The target is the penicillin-binding C-terminal domain-containing protein from a Verrucomicrobiota bacterium, and the binder is a 93-residue minibinder.

Target sequence: MPRKLPPPFLPGTAAEFVARSGNVPRITSPSSEREILLTSANTIPLQAKADADVREIYWFAGKTFIGKGPPQEVVSWKASAGQYELIALDDHGRSASSAITVQ

Starting binder sequence: SARLLRLLRSVLEQGHDKEDFVEIFLIFLRANPNPTAYAPTIYDIMREFLSSREMRQLRKLFRKFLRSEPPHVRRKFRRYFRELRRLRRKERQ

This is the structural model for those sequences.
Amino acid sequence: MPRKLPPPFLPGTAAEFVARSGNVPRITSPSSEREILLTSANTIPLQAKADADVREIYWFAGKTFIGKGPPQEVVSWKASAGQYELIALDDHGRSASSAITVQ
Amino acid sequence: SARLLRLLRSVLEQGHDKEDFVEIFLIFLRANPNPTAYAPTIYDIMREFLSSREMRQLRKLFRKFLRSEPPHVRRKFRRYFRELRRLRRKERQ
Repeated sequence: MPRKLPPPFLPGTAAEFVARSGNVPRITSPSSEREILLTSANTIPLQAKADADVREIYWFAGKTFIGKGPPQEVVSWKASAGQYELIALDDHGRSASSAITVQ
Repeated sequence: SARLLRLLRSVLEQGHDKEDFVEIFLIFLRANPNPTAYAPTIYDIMREFLSSREMRQLRKLFRKFLRSEPPHVRRKFRRYFRELRRLRRKERQ
């Protein structure tokens, strides 16, 4: 028997029963258009908008982890030509995806 | 949750830094109300790609990173780790 009752409104203690508030990240670069031309450096800038509670975005192309960074910063993706499912995962477990084609 | 498990597998499969795996695993702990239910699945994934030495390295990293987590996340990890130890003992028998 604990000697004191848990406080009813501690941050983070009730989050598992509350409907998840907050938006999935919105991928703003690359564009949702399906065709991306590689530059001579073969890099694609990755960027997403996110809610104020997000400190980090983790980026994946299919099963490949690309890199991470805060929402305001661009993550550079060294890509080959191909078709990919690009995934942006925030540090709260929310995620968004975009089908992209790189040429 | 299924996407997060696939992403956890892919980080291990590609041999990325163990710190990246720890960070994504902590995201899974924050987002999942009962991560212990996934312990057999995650254990199988970890065993597929990691040596015993690498598992010990991960435990040290988890200890470091958990210091920044709220108590409820730390409790989830402790329950998960107890289940992991139980599965390892059962496998040896």

Everything below, from the shapes of the complexes to how well each variant binds, is estimated by computation from predicted structures; none of it has been measured.

The first variant changes one residue of the starting binder, Phe62Ala, in helix 4. Under Phe62Ala, predicted affinity for the target goes up. Phe62 has no steady contact with the target, and neither does the alanine that replaces it. The binder does settle into a shifted pose, but the contacts don't explain the gain. Phe62Ala is carried forward, and this design becomes the reference.

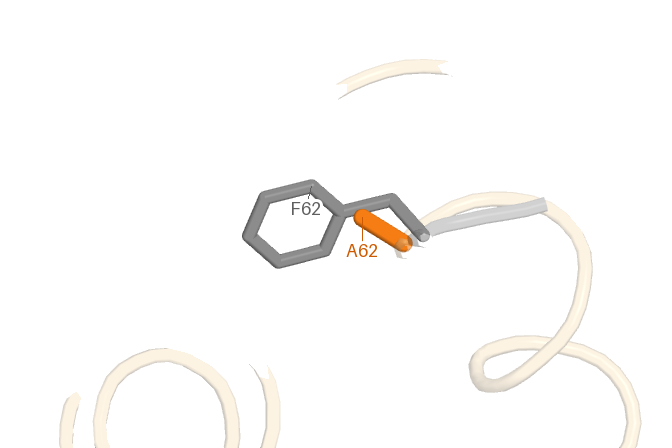
Close-up of Phe62Ala, with the old side chain in gray, the new one in orange and the old binder laid onto the new pose; target residues are blue in these close-ups, but none is near enough to be drawn here. These views use one predicted model apiece and draw its polar contacts as dashes; a bond that most other predictions lack is treated as absent in the text.

Next come two replacements together, Ile27Ala in helix 2 and Thr41Tyr in helix 3. The Ile27Ala/Thr41Tyr variant is predicted to bind the target far worse. In the reference, the binder's Ile27 rests against the target's Tyr58, Leu89 and Asp91, while Thr41 has no steady partner. With both changes, the prediction no longer settles on a reliable placement for the binder. Alanine is much smaller than isoleucine, so lost nonpolar contact may be part of the problem, but this pair can't say which replacement matters. The reference stays as it was.

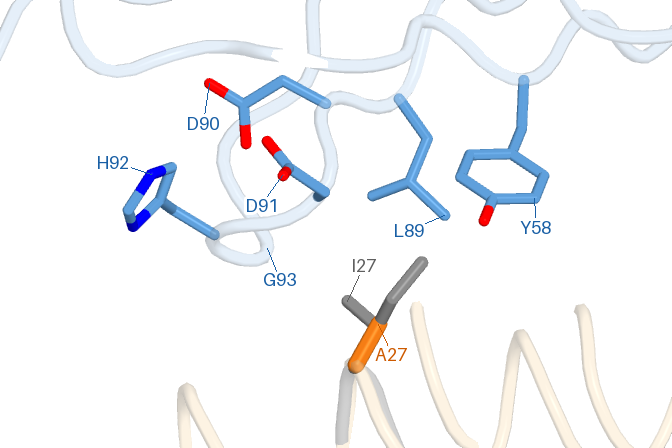
Close-up of Ile27Ala, with the variant laid onto the earlier design's pose, beside the target's Tyr58, Leu89, Asp90, Asp91, His92 and Gly93.

Ile27Ala appears again in the third variant, this time with Arg9Glu in helix 1 and Asp20Ile in helix 2. Logged Arg9Glu/Asp20Ile/Ile27Ala: predicted affinity for the target improved. Asp20 touches the target's Phe65, and isoleucine reaches both Phe65 and Lys68. A nonpolar side chain probably suits the aromatic Phe65 better than a charged one does. Ala27 keeps only the contact with Asp91, and residue 9 has no steady contact before or after. The pose shifts too: the binder's Val11 now meets Phe60 and its Ile24 meets Leu89, while Arg3 gives up a salt bridge with Glu85. The three changes can't be credited separately, but all are carried into the new reference.

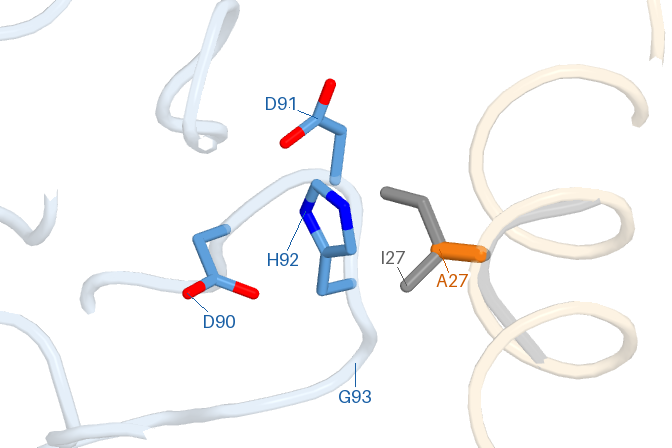
Close-up of Ile27Ala, with the old binder laid onto the new pose, beside the target's Asp90, Asp91, His92 and Gly93.

The fourth variant combines Ser1Asp, at the start of the chain, with Leu7Tyr in helix 1 and Ile20Thr in helix 2. Swapping in Ser1Asp/Leu7Tyr/Ile20Thr is predicted to leave a much weaker binder of the target. Tyr7 still touches the same three target residues as Leu7: Phe60, Ile87 and Leu89. Thr20 stays against Phe65 and gains a hydrogen bond to Lys68, and Ser1 had only grazed Phe17. Elsewhere, the binder's Arg3 loses a hydrogen bond to Ser97, and His16 loses its contact with Phe65. The number of contacts clearly isn't the whole story; tyrosine's extra bulk and polar hydroxyl may sit less comfortably among nonpolar neighbors. The reference is unchanged.

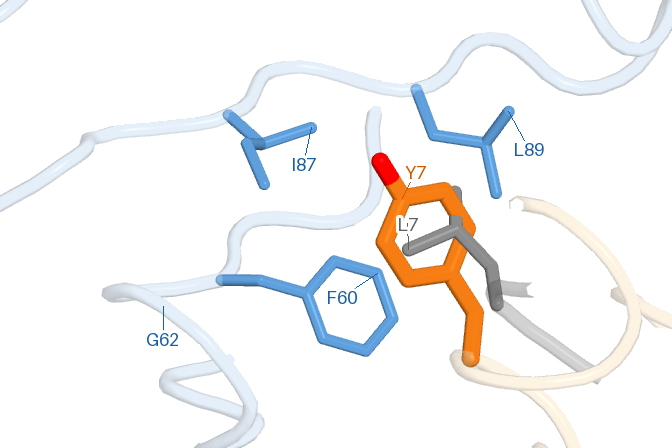
Close-up of Leu7Tyr beside the target's Phe60, Gly62, Ile87 and Leu89.

Now two helix 2 replacements, Glu23Met and Ala27Lys, arrive with Pro33Gly in a loop. Introducing Glu23Met/Ala27Lys/Pro33Gly is predicted to lower binding to the target sharply. In the reference, Glu23 hydrogen-bonds to the target's Tyr58 and forms a salt bridge with Lys68, Ala27 touches Asp91, and Pro33 touches Phe9. The variant has no dependable predicted pose, so its new contacts can't be read. Methionine has no charge to offer Lys68, which is one plausible reason for the loss, though the three changes are tangled together. The reference stays put.

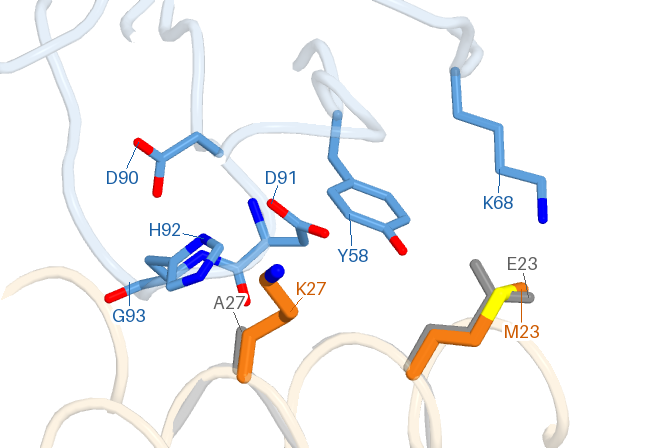
Close-up of Glu23Met and Ala27Lys, with the variant laid onto the earlier design's pose, beside the target's Tyr58, Lys68, Asp90, Asp91, His92 and Gly93.

Thr41Tyr is then tried alone. Under Thr41Tyr, predicted affinity for the target holds steady. Thr41 has no steady target contact, whereas tyrosine lies against the target's Lys4, Leu5 and Pro6. That is a real addition in the model, yet it brings no predicted benefit. Since this replacement is harmless here, suspicion for the earlier paired loss leans toward Ile27Ala or the combination, although the reference has changed in between. Thr41 is kept.

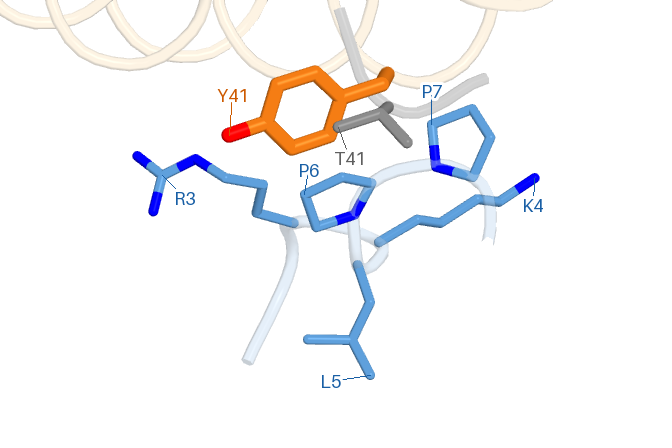
Close-up of Thr41Tyr beside the target's Arg3, Lys4, Leu5, Pro6 and Pro7.

The next variant returns to two positions already seen, with Leu7Asp and Ile20Leu. The Leu7Asp/Ile20Leu variant is predicted to bind the target far worse. Asp7 keeps only Phe60, losing Ile87 and Leu89. Leu20 keeps Phe65, but trades Lys68 for Tyr58. The pose shifts, and the binder's Arg3 swaps its hydrogen bond to Ser97 for a salt bridge with Glu85. A negative charge is a poor match for a nonpolar patch, which probably accounts for much of the loss, though Ile20Leu can't be cleared. The reference remains.

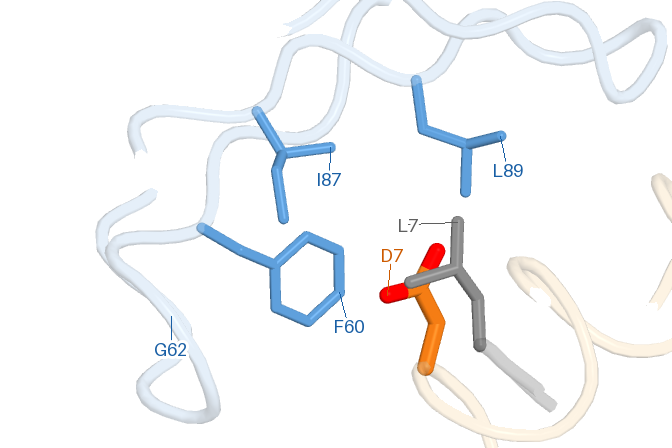
Close-up of Leu7Asp beside the target's Phe60, Gly62, Ile87 and Leu89.

His16Thr, in the loop after helix 1, is paired with Tyr80Phe in helix 5. Logged His16Thr/Tyr80Phe: predicted affinity for the target improved. His16 touches Phe65 and hydrogen-bonds to its backbone; Thr16 keeps the touch but not the hydrogen bond. Residue 80 has no steady target contact in either form. The binder's Gln14 gains a contact with Lys63, but that alone hardly explains the result, and the pair can't be separated. Both replacements are carried forward in the new reference.

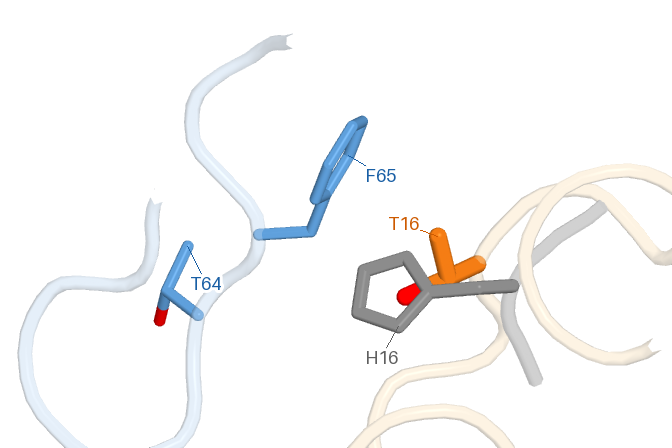
Close-up of His16Thr beside the target's Thr64 and Phe65.

Ala31Tyr, in helix 2, is another single replacement. Swapping in Ala31Tyr is predicted to leave an equally good binder of the target. Ala31 only grazes His92 and Gly93, while tyrosine makes a firmer contact with Gly93. The larger side chain is evidently tolerated in the model, but the added contact earns nothing. The reference keeps Ala31.

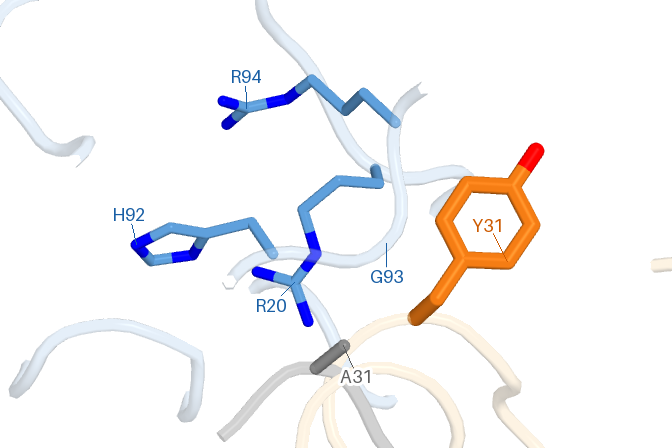
Close-up of Ala31Tyr beside the target's Arg20, His92, Gly93 and Arg94.

Then come Val11Ile and Glu13Trp in helix 1, along with Tyr38Arg in helix 3. Introducing Val11Ile/Glu13Trp/Tyr38Arg is predicted to lower binding to the target sharply. Ile11 still touches Phe60, much as valine did. Glu13, however, forms a salt bridge with the target's Lys63, and tryptophan finds no steady partner. Tyr38 loses its contact with Pro6 when it becomes arginine. The shifted pose also costs contacts made by the binder's Arg3, Leu7 and Gln14. Losing the charge pairing with Lys63 likely hurts, but no single replacement can be blamed. The reference is unchanged.

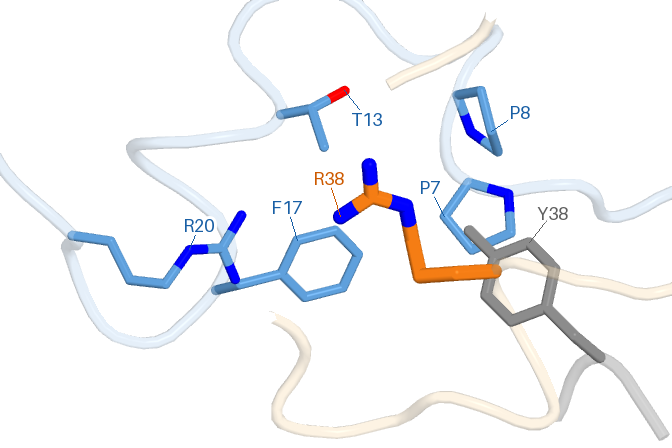
Close-up of Tyr38Arg, with the old binder laid onto the new pose, beside the target's Pro7, Pro8, Thr13, Phe17 and Arg20.

Helix 1 is changed again with Arg3Tyr, accompanied by Ala37Thr and Pro40Tyr in helix 3. Under Arg3Tyr/Ala37Thr/Pro40Tyr, predicted affinity for the target drops steeply. The binder's Arg3 lies against Ile87 and hydrogen-bonds to Ser95, including its backbone, and to Ser97. Tyr3 still touches Ile87 and Ser95, but all those hydrogen bonds are gone. Residues 37 and 40 have no steady target contact in either form. The lost hydrogen bonds are a likely contributor, although the pose also shifts and Glu13 loses its salt bridge with Lys63. Arg3 stays in the reference.

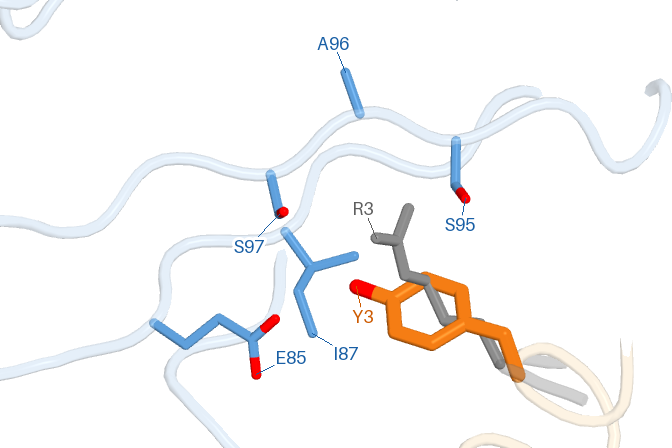
Close-up of Arg3Tyr beside the target's Glu85, Ile87, Ser95, Ala96 and Ser97.

Two neighbors in helix 2 change next, Glu23Ala and Ile24Val. The Glu23Ala/Ile24Val variant is predicted to bind the target far worse. Val24 keeps both of isoleucine's contacts, Phe60 and Leu89. Ala23 touches Tyr58 and Leu89 but has neither the hydrogen bond to Tyr58 nor the salt bridge with Lys68. Alanine simply lacks the charged group needed for that pairing, so Glu23Ala looks the likelier culprit, without being isolated. The reference holds.

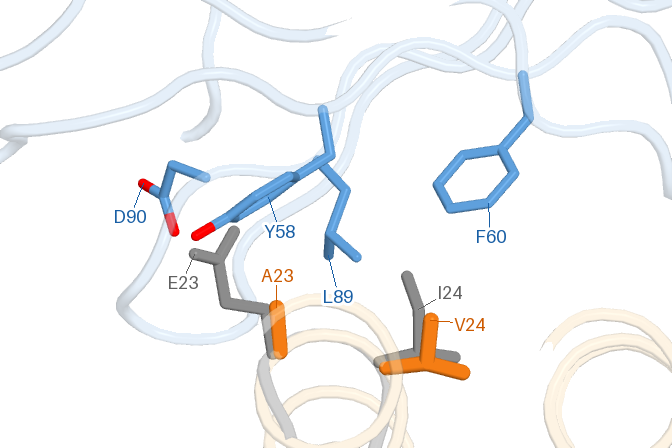
Close-up of Glu23Ala and Ile24Val, with the old binder laid onto the new pose, beside the target's Tyr58, Phe60, Leu89 and Asp90.

Arg3Lys and Gln14Lys, both in helix 1, make up the following variant. Logged Arg3Lys/Gln14Lys: predicted affinity for the target worsened by a large margin. Lys3 keeps the positive charge but retains only the hydrogen bond to Ser97, losing Ser95 and Ile87. Lys14 still touches the target's Lys63, where two positive charges would be expected to repel. Either change could contribute, and the reference keeps both original residues.

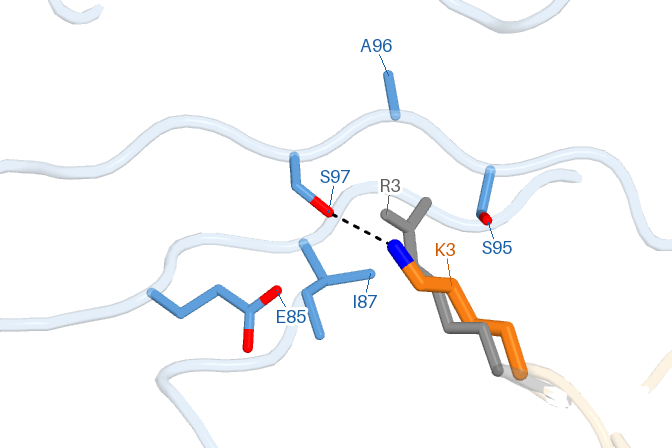
Close-up of Arg3Lys beside the target's Glu85, Ile87, Ser95, Ala96 and Ser97.

Arg3Glu reverses the charge at the same position, and Ala31Val joins it. Swapping in Arg3Glu/Ala31Val is predicted to leave a much weaker binder of the target. Glu3 keeps a hydrogen bond to Ser95 but now sits close to the target's Glu85, a like charge that probably works against binding. Val31 makes only glancing contacts, as alanine did. The reference is unchanged.

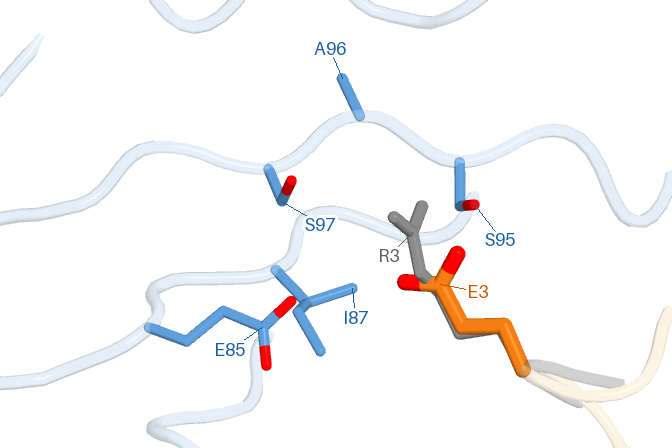
Close-up of Arg3Glu beside the target's Glu85, Ile87, Ser95, Ala96 and Ser97.

Glu23Met returns, this time by itself. Introducing Glu23Met is predicted to lower binding to the target sharply. Met23 still touches Tyr58, but the hydrogen bond to it and the salt bridge with Lys68 both disappear. The pose shifts, and the binder's Leu7 loses Leu89. With no other replacement involved, the loss traces to this position, most likely to the missing negative charge. Glu23 stays.

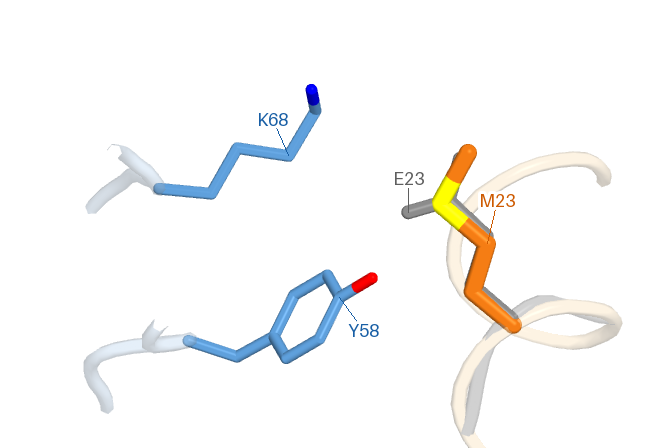
Close-up of Glu23Met beside the target's Tyr58 and Lys68.

Another variant joins Glu9Tyr and Gln14Asp in helix 1 to Asn34Met in a loop. Under Glu9Tyr/Gln14Asp/Asn34Met, predicted affinity for the target goes down. In the reference, Glu9 forms a salt bridge with the target's Arg3, which uncharged tyrosine can't replace. Asp14, shorter than glutamine, only skims Lys63, Thr64 and Phe65. Residue 34 has no steady target contact either way. The lost charge pairing is a reasonable suspect, but the three changes remain unseparated, and the reference stands.

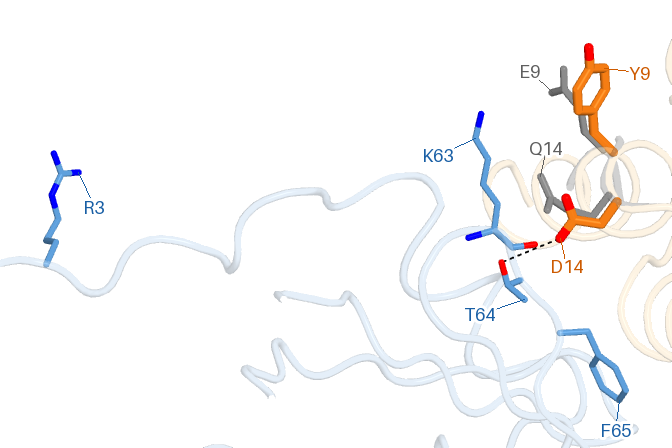
Close-up of Gln14Asp and Glu9Tyr beside the target's Arg3, Lys63, Thr64 and Phe65.

The best design overall is therefore the reference set by His16Thr/Tyr80Phe. It carries Arg9Glu, His16Thr, Asp20Ile, Ile27Ala, Phe62Ala and Tyr80Phe, and is predicted to bind far better than the starting binder.

Final binder sequence: SARLLRLLESVLEQGTDKEIFVEIFLAFLRANPNPTAYAPTIYDIMREFLSSREMRQLRKLARKFLRSEPPHVRRKFRRFFRELRRLRRKERQ

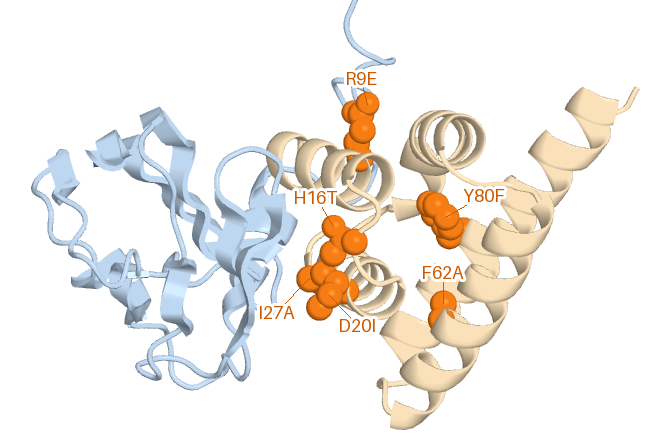
The whole final complex, with the target in pale blue, the binder in pale orange and the side chains that differ from the start shown as orange spheres.

What the predictions favor is a nonpolar core framed by well-placed charges. Position 23 gives the clearest lesson: it wants glutamate, which serves Tyr58 and Lys68 together, and methionine fails there even alone. Position 3 appears to want arginine, since lysine, tyrosine and glutamate all appear in much weaker variants, though always with other changes. Position 7 seems to need a compact nonpolar residue such as leucine against Phe60, Ile87 and Leu89; both tyrosine and aspartate coincide with large losses.

Around that core, isoleucine at 20 suits Phe65 and Lys68, while glutamates at 9 and 13 pair with the target's Arg3 and Lys63. Support for these is softer, because they were only changed in groups. Alanine at 27 is acceptable in the best design, but its effect seems to depend on its surroundings. Tyrosine at 31 or 41 adds contact without adding predicted affinity.

The things to avoid are stripping the negative charge from position 23, putting charge into the nonpolar patch around position 7, and placing like charges beside Glu85 or Lys63. A new contact is worth little if it costs one of these.